Mutating a minibinder against a GntR-type protein

The target was an HTH gntR-type domain-containing protein from Bacillales, and the sequence may cover just one of its domains.

Target sequence: MKPIRKEKLSELIYENIVELIKGGEYEIDSKLPSENELAAYYKVSRAPVREAISKLISMGYVESSQGRGTYVKNISIADEMKEYTYGDFDKKELFDLLEMRTTLEVQSARLAAKRRTEGDLRKIEAALDEFKKITQNQRIIGMKADYDFHEAIVISTKNDFMIQTFSNLQSVHRDALEFSLKLNIGKPRKREMVYGEHAGVFEAIKDGDAEMASRRMEEHLFNMRRKLGDDRI

Starting minibinder: GESEDALEEGDEALLDAIDAVEEKYGDDVENVPDDDLEAFIAEILSKYPAVDPELMDFYVDLIKKYNRRQARRRR

The two are predicted to dock like this:
């Protein structure tokens, strides 16, 4: 969607500054040129520059300190994904991210089935039970219960890098996960199906069946990605 | 006082010139042969004499960069 005409100059300026930050022309922790300097550089009034800076601050690319200027921040993947609000959502980037999530979690389910302890099983089951309660209340989205279930499985792999990677990926697609779960509100049959998918993954992990655990996790995540409109799967 | 969101008169001339490029070429401005683009820009500058030629070239370049980023995001 193209911006409204009033915002066109500020959007061009914003995107150019983001490119310069990502390209290293503005280094992390360095001072961005002042509003007046940017207005002179872009040869526009201060208004579109002020709007561009406001968006840079909002998106986490820079921070402003009264009387000291505006400084480039060390931006995390999570802050970059703020641009993927539902209204501005880049579907291809989201689908690539969810593809990476699928790769990680399918293997995590496989490894969890091989490596889980009784303590791991209790944590996965507790998260599953909480998700079941949430599923029975048609007004609740259930995002935390869903996250806790998937996290408990990844923790059960006993691989610290998989756990860290999972945490990072989840923080960058929180809005898409929330939206996916919202689509099932008021649809008890679809909510029961999603619960059944979770329960099936847990059963395979409990049984120590690594191949079935990986297959059921894959089907679960593919169902979510299809619901979000990923036609590549 | 005036709204801080209001465009200045000079900004509007630049925006009109930019709009003319986008109206003619849309998202394909990067693929326009240089000679054709230069001829069209010269035509625009004759209509919007307040817009400096070097400034117009600068913003056409920004539009090209913007369009490339949007194309990558849509892939």
């Amino acid at each position: 969607m193209k911006p409204i005409r009033k915002e066109k100059l500020s959007e061009l300026i914003y995107e150019n500054i983001v490119e310069l930050i990502k390209g290293g022309e503005y280094e992390i922790d360095s001072k961005l040129p002042s509003e007046n300097e940017l207005a002179a550089y872009y040869k526009v009034s201060r208004a579109p520059v002020r709007e561009a800076i406001s968006k840079l601050i909002s998106m986490g690319y820079v921070e402003s300190s009264q009387g000291r200027g505006t400084y480039v921040k060390n931006i995390s993947i999570a802050d970059e994904m703020k641009e993927y609000t539902y209204g501005d959502f880049d579907k291809k980037e989201l689908f690539d991210l969810l593809e990476m999530r699928t790769t990680l979690e399918v293997q995590s389910a496989r490894l969890a089935a091989k490596r889980r302890t009784e303590g791991d099983l209790r944590k996965i089951e507790a998260a599953l039970d909480e998700f079941k309660k949430i599923t029975q209340n048609q007004r609740i989205i259930g995002m935390k219960a869903d996250y806790d279930f998937h996290e408990a499985i990844v923790i059960s792999t006993k691989n610290d890098f998989m756990i860290q990677t999972f945490s990072n990926l989840q923080s960058v697609h929180r809005d898409a996960l929330e939206f996916s779960l919202k689509l099932n509100i008021g649809k008890p049959r679809k909510r029961e199906m999603v619960y059944g998918e979770h329960a099936g993954v847990f059963e395979a992990i409990k049984d120590g069946d690594a191949e079935m655990a990986s297959r059921r996790m894959e089907e679960h995540l593919f169902n979510m990605r299809r619901k979000l409109g990923d036609d590549r799967i | 006082g005036e709204s801080e969101d209001a465009l200045e008169e000079g900004d509007e001339a630049l925006l009109d010139a930019i709009d003319a490029v986008e109206e003619k070429y849309g998202d394909d401005v990067e693929n326009v042969p240089d000679d054709d683009l230069e001829a069209f820009i010269a035509e625009i500058l004759s209509k919007y004499p307040a817009v400096d030629p070097e400034l117009m070239d600068f913003y056409v370049d920004l539009i090209k960069k913007y369009n490339r980023r949007q194309a990558r995001r849509r892939r």

All structures and outcomes described here are model predictions, and none was measured in an experiment.

The first round tried Leu62Val. According to the prediction, this variant bound the target worse than the starting design. Leu62, in the binder's helix 4, had rested against target Asn16, whereas the variant could not be placed reliably on the target. Valine is one carbon smaller and may have been too short to fill the space. The starting design remained the incumbent.

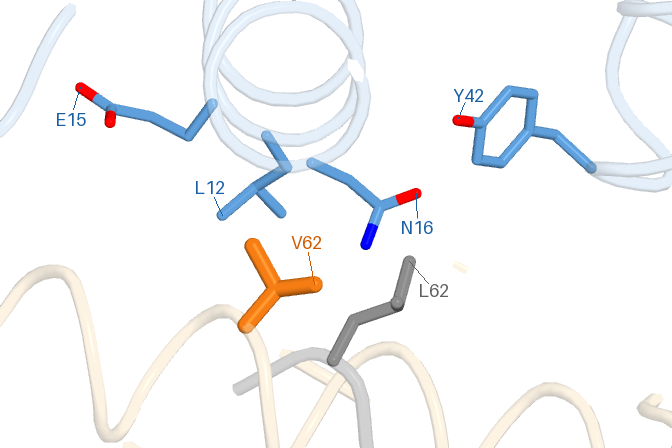
Leu62Val is shown with the old side chain in gray, the new one in orange, and target Leu12, Glu15, Asn16 and Tyr42 in blue. Only one of the repeated predictions is pictured each time, with dashes for its possible hydrogen bonds; the description keeps to bonds found in a majority of the models.

Next came Glu43Ser, and the predicted call was far better. Neither side chain at this position in helix 3 made a steady contact with the target, but the pose shifted. Binder Ile18 now packed against target Lys8 and Leu12, and binder Asp19 gained a salt bridge to Lys8. Binder Ile63 left Leu12, while binder Arg69 and Arg73 lost their bridges to target Glu19 and Glu83, respectively. The benefit was presumably indirect, and the contacts do not reveal how serine caused it. This variant became the incumbent.

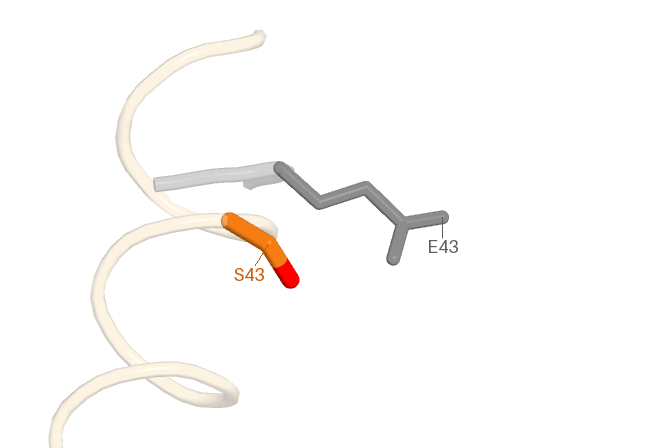
Glu43Ser is shown with the old binder laid onto the new pose and no target residue near enough to draw.

After Asp19Gln, predicted binding was about unchanged. In the binder's helix 1, Asp19 had formed salt bridges with target Arg5 and Lys8, while the neutral glutamine offered a hydrogen bond to Arg5. Elsewhere, binder Arg73 gained bridges to target Glu15 and Glu83, and binder Tyr59 stopped packing on target Tyr42. A polar group seemed sufficient here, even without a charge. The incumbent stayed.

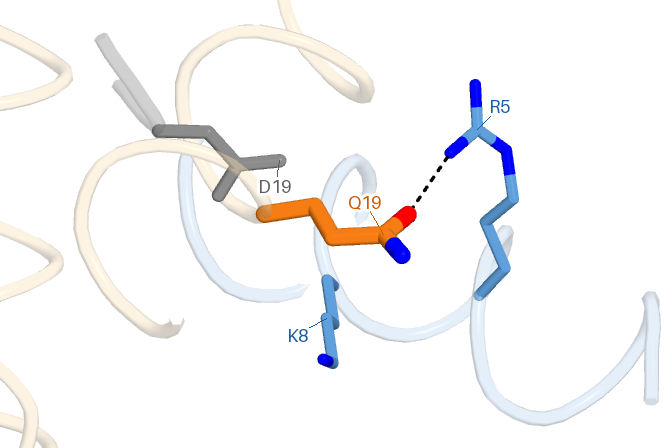
Asp19Gln is shown beside target Arg5 and Lys8.

The Leu62Phe variant showed a large loss in computed affinity and was dropped. In the incumbent's pose, Leu62 lay against target Leu12, Asn16 and Tyr42, and phenylalanine touched the same residues, so the contacts alone do not explain the loss. A rigid ring may have been too bulky for the site. Together with the valine result, this suggested a narrow tolerance for size.

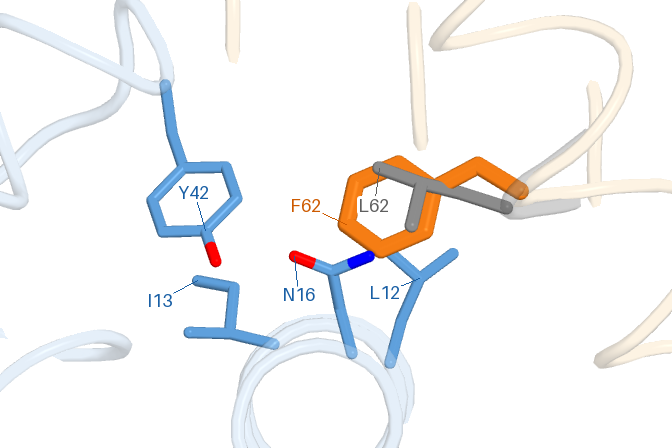
Leu62Phe is shown among target Leu12, Ile13, Asn16 and Tyr42.

The Phe58Leu variant was predicted to bind far worse than the incumbent. Phe58, a turn before Leu62 in helix 4, had packed against target Tyr41 and Tyr42. With leucine, the model found no convincing arrangement of the complex. Although leucine is also hydrophobic, it probably could not replace the broad, flat surface that a ring presents to tyrosines. Phe58 was kept.

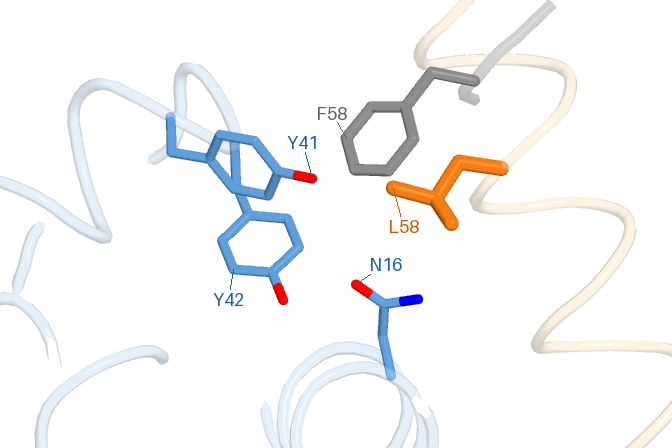
Phe58Leu is shown near target Asn16, Tyr41 and Tyr42, with the variant laid onto the earlier pose.

For Glu22His, the model's call was no real difference, and the incumbent stood. Glu22 in helix 1 had formed a salt bridge with target Lys8, whereas histidine had no lasting partner on the target. Binder Arg73 again picked up target Glu15 and Glu83. The lost bridge was apparently dispensable, perhaps because binder Asp19 also paired with Lys8.

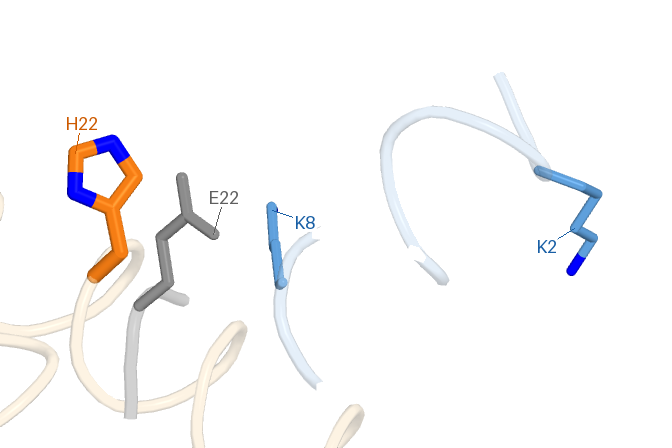
Glu22His is shown with target Lys2 and Lys8.

Binding after Tyr66Asp was sharply reduced in the prediction. Tyr66 in helix 4 had lain against target Lys8, Glu11 and Leu12, and without it the binder's placement became uncertain. Aspartate removed a large packing surface and would have put a negative charge near target Glu11 and Glu15. Either effect could have contributed. The mutation was discarded.

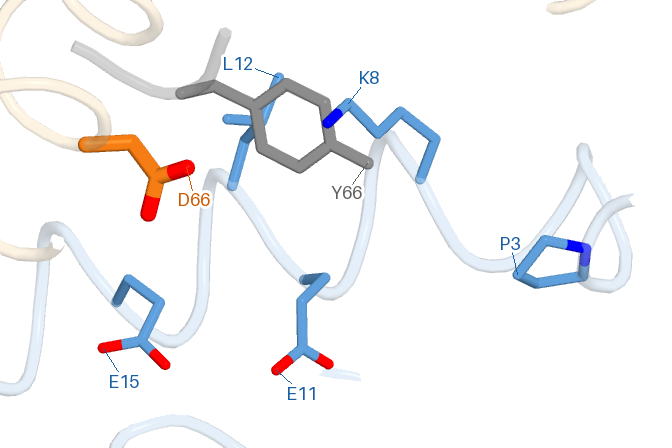
Tyr66Asp is shown among target Pro3, Lys8, Glu11, Leu12 and Glu15.

Leu7Lys brought essentially no change in modelled affinity. Leu7, early in helix 1, had only grazed target Ser45, while lysine packed along the target loop at Val44 and Ser45. Lysine's long hydrocarbon stem can make such contacts while leaving its charge in water, but the added packing gave no evident advantage. The incumbent kept its leucine.

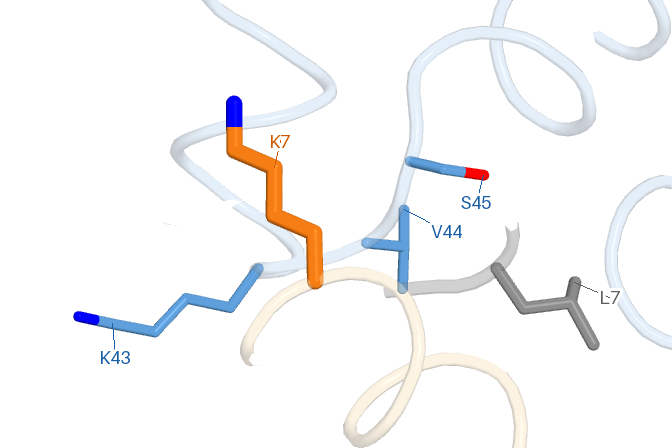
Leu7Lys is shown beside target Lys43, Val44 and Ser45, with the old binder laid onto the new pose.

According to the prediction, Lys65Glu left the binder far weaker than the incumbent. Lys65 in helix 4 had both packed against target Glu19 and formed a salt bridge with it. The variant yielded no dependable pose and was set aside. Reversing the charge probably turned attraction into repulsion, which is a harsher change than simply removing a bridge.

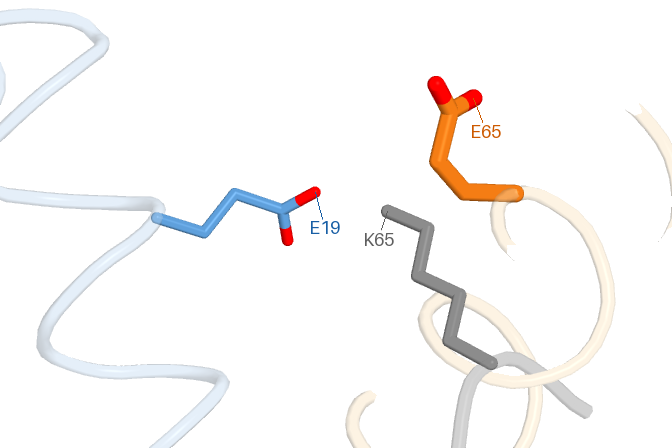
Lys65Glu is shown opposite target Glu19, with the variant laid onto the earlier pose.

Asp5Asn followed, and the computed call was about the same. In the starting design, Asp5 of helix 1 had sat near the like charge of target Glu51, but in the incumbent it had no steady contact, and neither did asparagine. There was probably little repulsion left to relieve. Binder Tyr59 lost its packing on target Tyr42 without an evident penalty. The incumbent was retained.

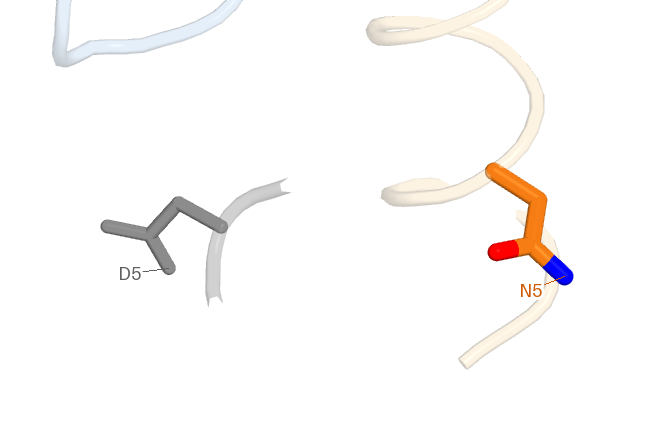
Asp5Asn is shown with the old binder laid onto the new pose and no target residue within drawing range.

With Asp19Pro, expected binding fell steeply, and the mutation was rejected. Binder Asp19 had bridged to target Arg5 and Lys8, and the proline variant had no well-defined position on the target. Since glutamine had been tolerated, loss of charge was an unlikely explanation by itself. Proline lacks the backbone amide hydrogen that a helix uses for hydrogen bonding, so it probably distorted helix 1 as well as removing the polar contact.

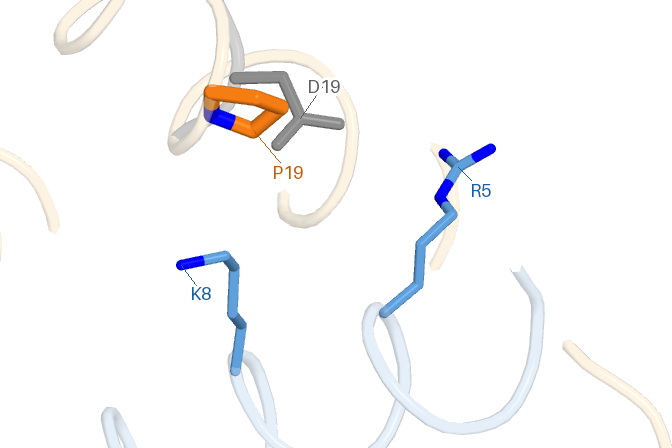
Asp19Pro is shown next to target Arg5 and Lys8.

The Asp11Leu variant suffered a large predicted loss in affinity. Asp11 in helix 1 had packed against target Leu9, Val44 and Ser45, and had hydrogen-bonded to both the backbone and the side chain of Ser45. With leucine, the model could not settle on a binding mode. Leucine is similar in shape but has no hydrogen-bonding side chain, which suggested that those bonds helped fix the helix against the loop. Asp11 stayed.

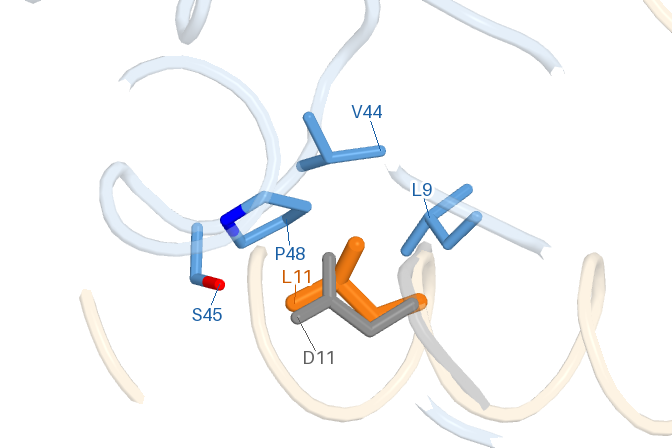
Asp11Leu is shown near target Leu9, Val44, Ser45 and Pro48, with the variant laid onto the earlier pose.

The Leu55Asp variant was predicted to bind much as the incumbent did. Leu55 in helix 4 had packed on target Lys43, and aspartate kept that contact while adding a salt bridge. The pose shifted, and binder Asp52 also paired with Lys43. Lysine can accept a hydrophobic neighbor along its stem or an acid at its tip, and exposed bridges often gain little because water competes for the charges. The mutation was not adopted.

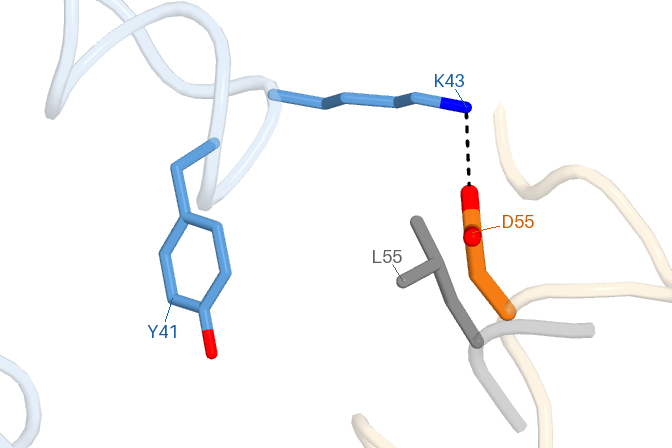
Leu55Asp is shown with target Tyr41 and Lys43.

For Glu12Tyr, the predicted call was no appreciable difference. Binder Glu12 in helix 1 had formed a salt bridge with target Arg5, which the tyrosine only brushed. Binder Asp16 and Asp19 also faced that arginine, so their presence may have made the glutamate expendable. The incumbent carried on.

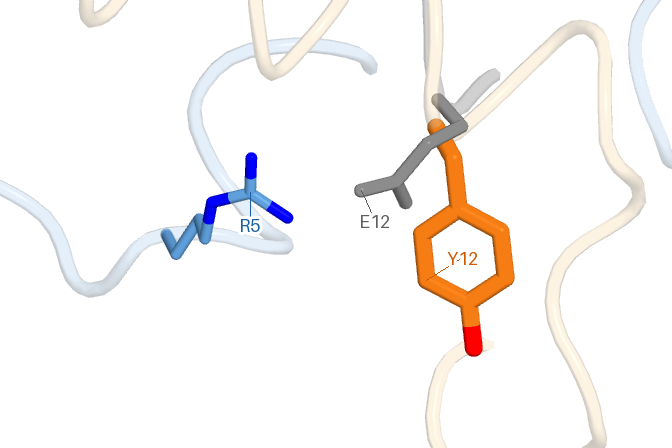
Glu12Tyr is shown beside target Arg5.

Modelled binding after Leu62Ile was roughly unchanged, so leucine remained. Isoleucine preserved the packing on target Leu12 and Asn16 but lost Tyr42. The pose shifted, bringing binder Phe58 against target Asn16 and binder Glu2 into a salt bridge with target Lys43. Isoleucine branches near the backbone like valine but matches leucine in volume, so size seemed to matter more here than branching.

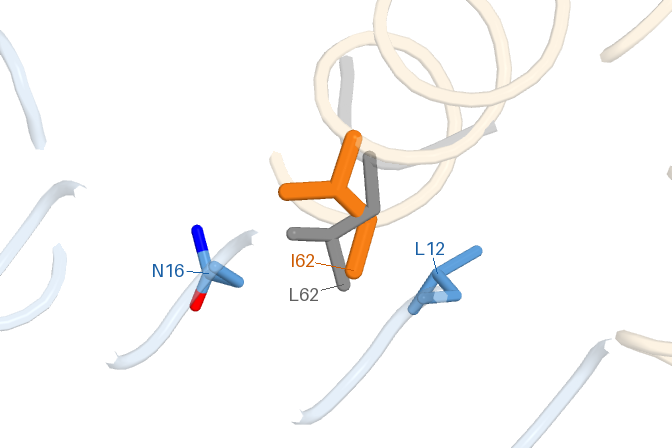
Leu62Ile is shown against target Leu12 and Asn16, with the old binder laid onto the new pose.

Arg73Ile produced no clear change in computed affinity and was not kept. Near the end of helix 4, Arg73 had bridged to target Glu11 and packed on target Tyr86, but it also lay near the like charge of target Lys55. Isoleucine made no steady contact, so attraction and repulsion may have been lost together. Arg73 had also gained a bridge to target Glu15 in many earlier variants, both neutral and weaker, which suggested that its pairings counted for little.

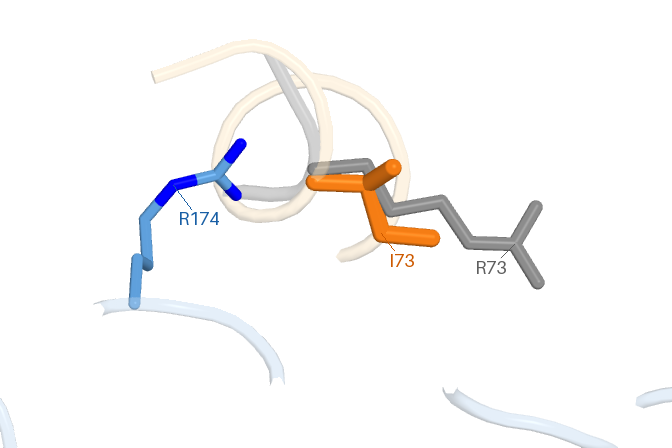
Arg73Ile is shown near target Arg174, with the old binder laid onto the new pose.

According to the model, the Leu15Phe variant bound far worse than the incumbent. Binder Leu15 in helix 1 had packed against target Arg5 and Leu9, but phenylalanine kept only Arg5. New contacts from binder Tyr66 to target Glu15, and from binder Arg73 to Glu15 and Glu83, did not compensate. The ring probably could not nestle against Leu9 as leucine had. The mutation was dropped.

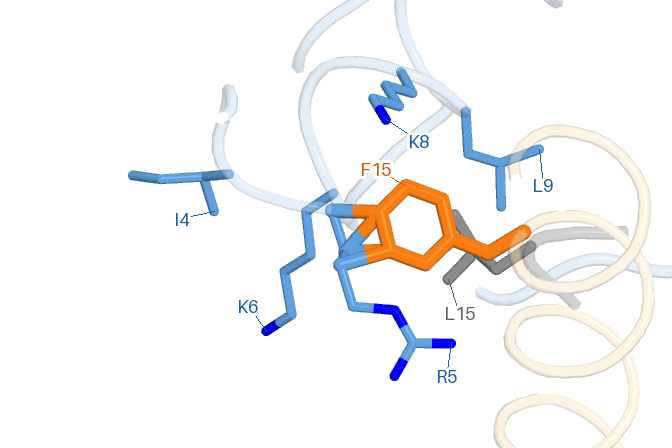
Leu15Phe is shown along target Ile4, Arg5, Lys6, Lys8 and Leu9.

Then came Gly10Asn, and the predicted call was better. Gly10 in helix 1 had scarcely reached target Lys43, whereas asparagine hydrogen-bonded to that residue's backbone. Binder Leu15 added packing on target Lys8, and binder Asp52 and Arg73 bridged to target Lys43 and Glu15, respectively, while binder Tyr59 lost its packing on target Tyr42. The new hydrogen bond plausibly tightened the hold on the loop, and replacing a flexible glycine may also have steadied the helix. This variant became the incumbent.

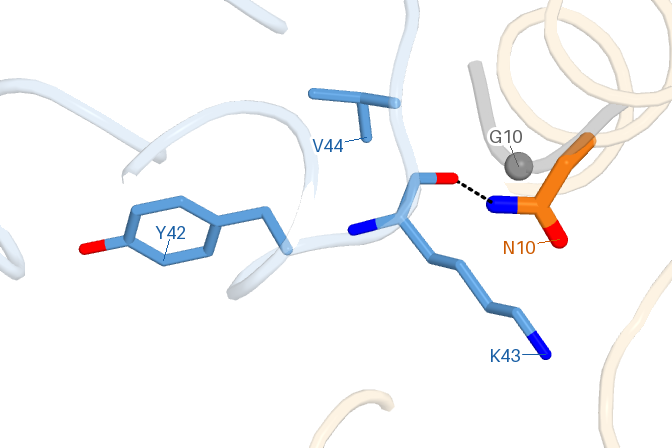
Gly10Asn is shown beside target Tyr42, Lys43 and Val44.

The best design overall carried Glu43Ser and Gly10Asn. It was predicted to bind far better than the starting design, and its interface was modelled with confidence.

Final minibinder: GESEDALEENDEALLDAIDAVEEKYGDDVENVPDDDLEAFIASILSKYPAVDPELMDFYVDLIKKYNRRQARRRR

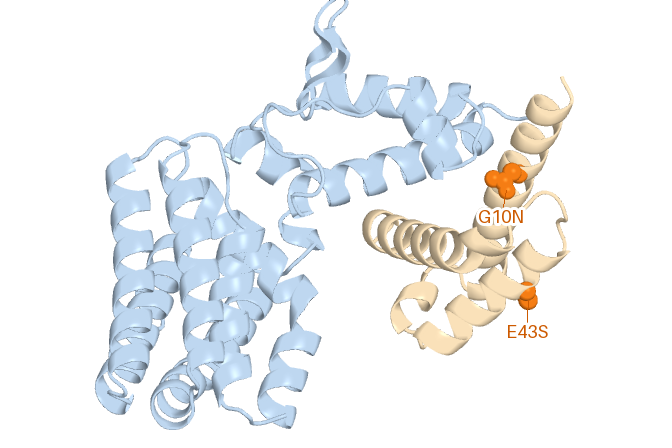
The whole final complex is shown with the target in pale blue, the binder in pale orange, and the side chains that differ from the start as orange spheres.

For this target, the predictions favored closely fitted packing from the binder's helices 1 and 4. That meant an aromatic ring at position 58 against target Tyr41 and Tyr42, tyrosine at 66 over target Lys8, Glu11 and Leu12, leucine at 15 against target Leu9, and leucine or isoleucine at 62. Along the target loop from Lys43 to Ser45, they favored short hydrogen-bonding side chains, namely binder Asn10 and Asp11. They also preferred a positive charge at 65, opposite target Glu19, and serine over glutamate at 43, away from the interface.

Binder positions 5, 7, 12, 22, 55 and 73 each tolerated the substitution tried, as did 19 when it stayed polar, and extra salt bridges were no reliable sign of improvement. The predictions argued against phenylalanine at 15 or 62, valine at 62, leucine at 11 or 58, an acid at 65 or 66, and proline within helix 1 at position 19.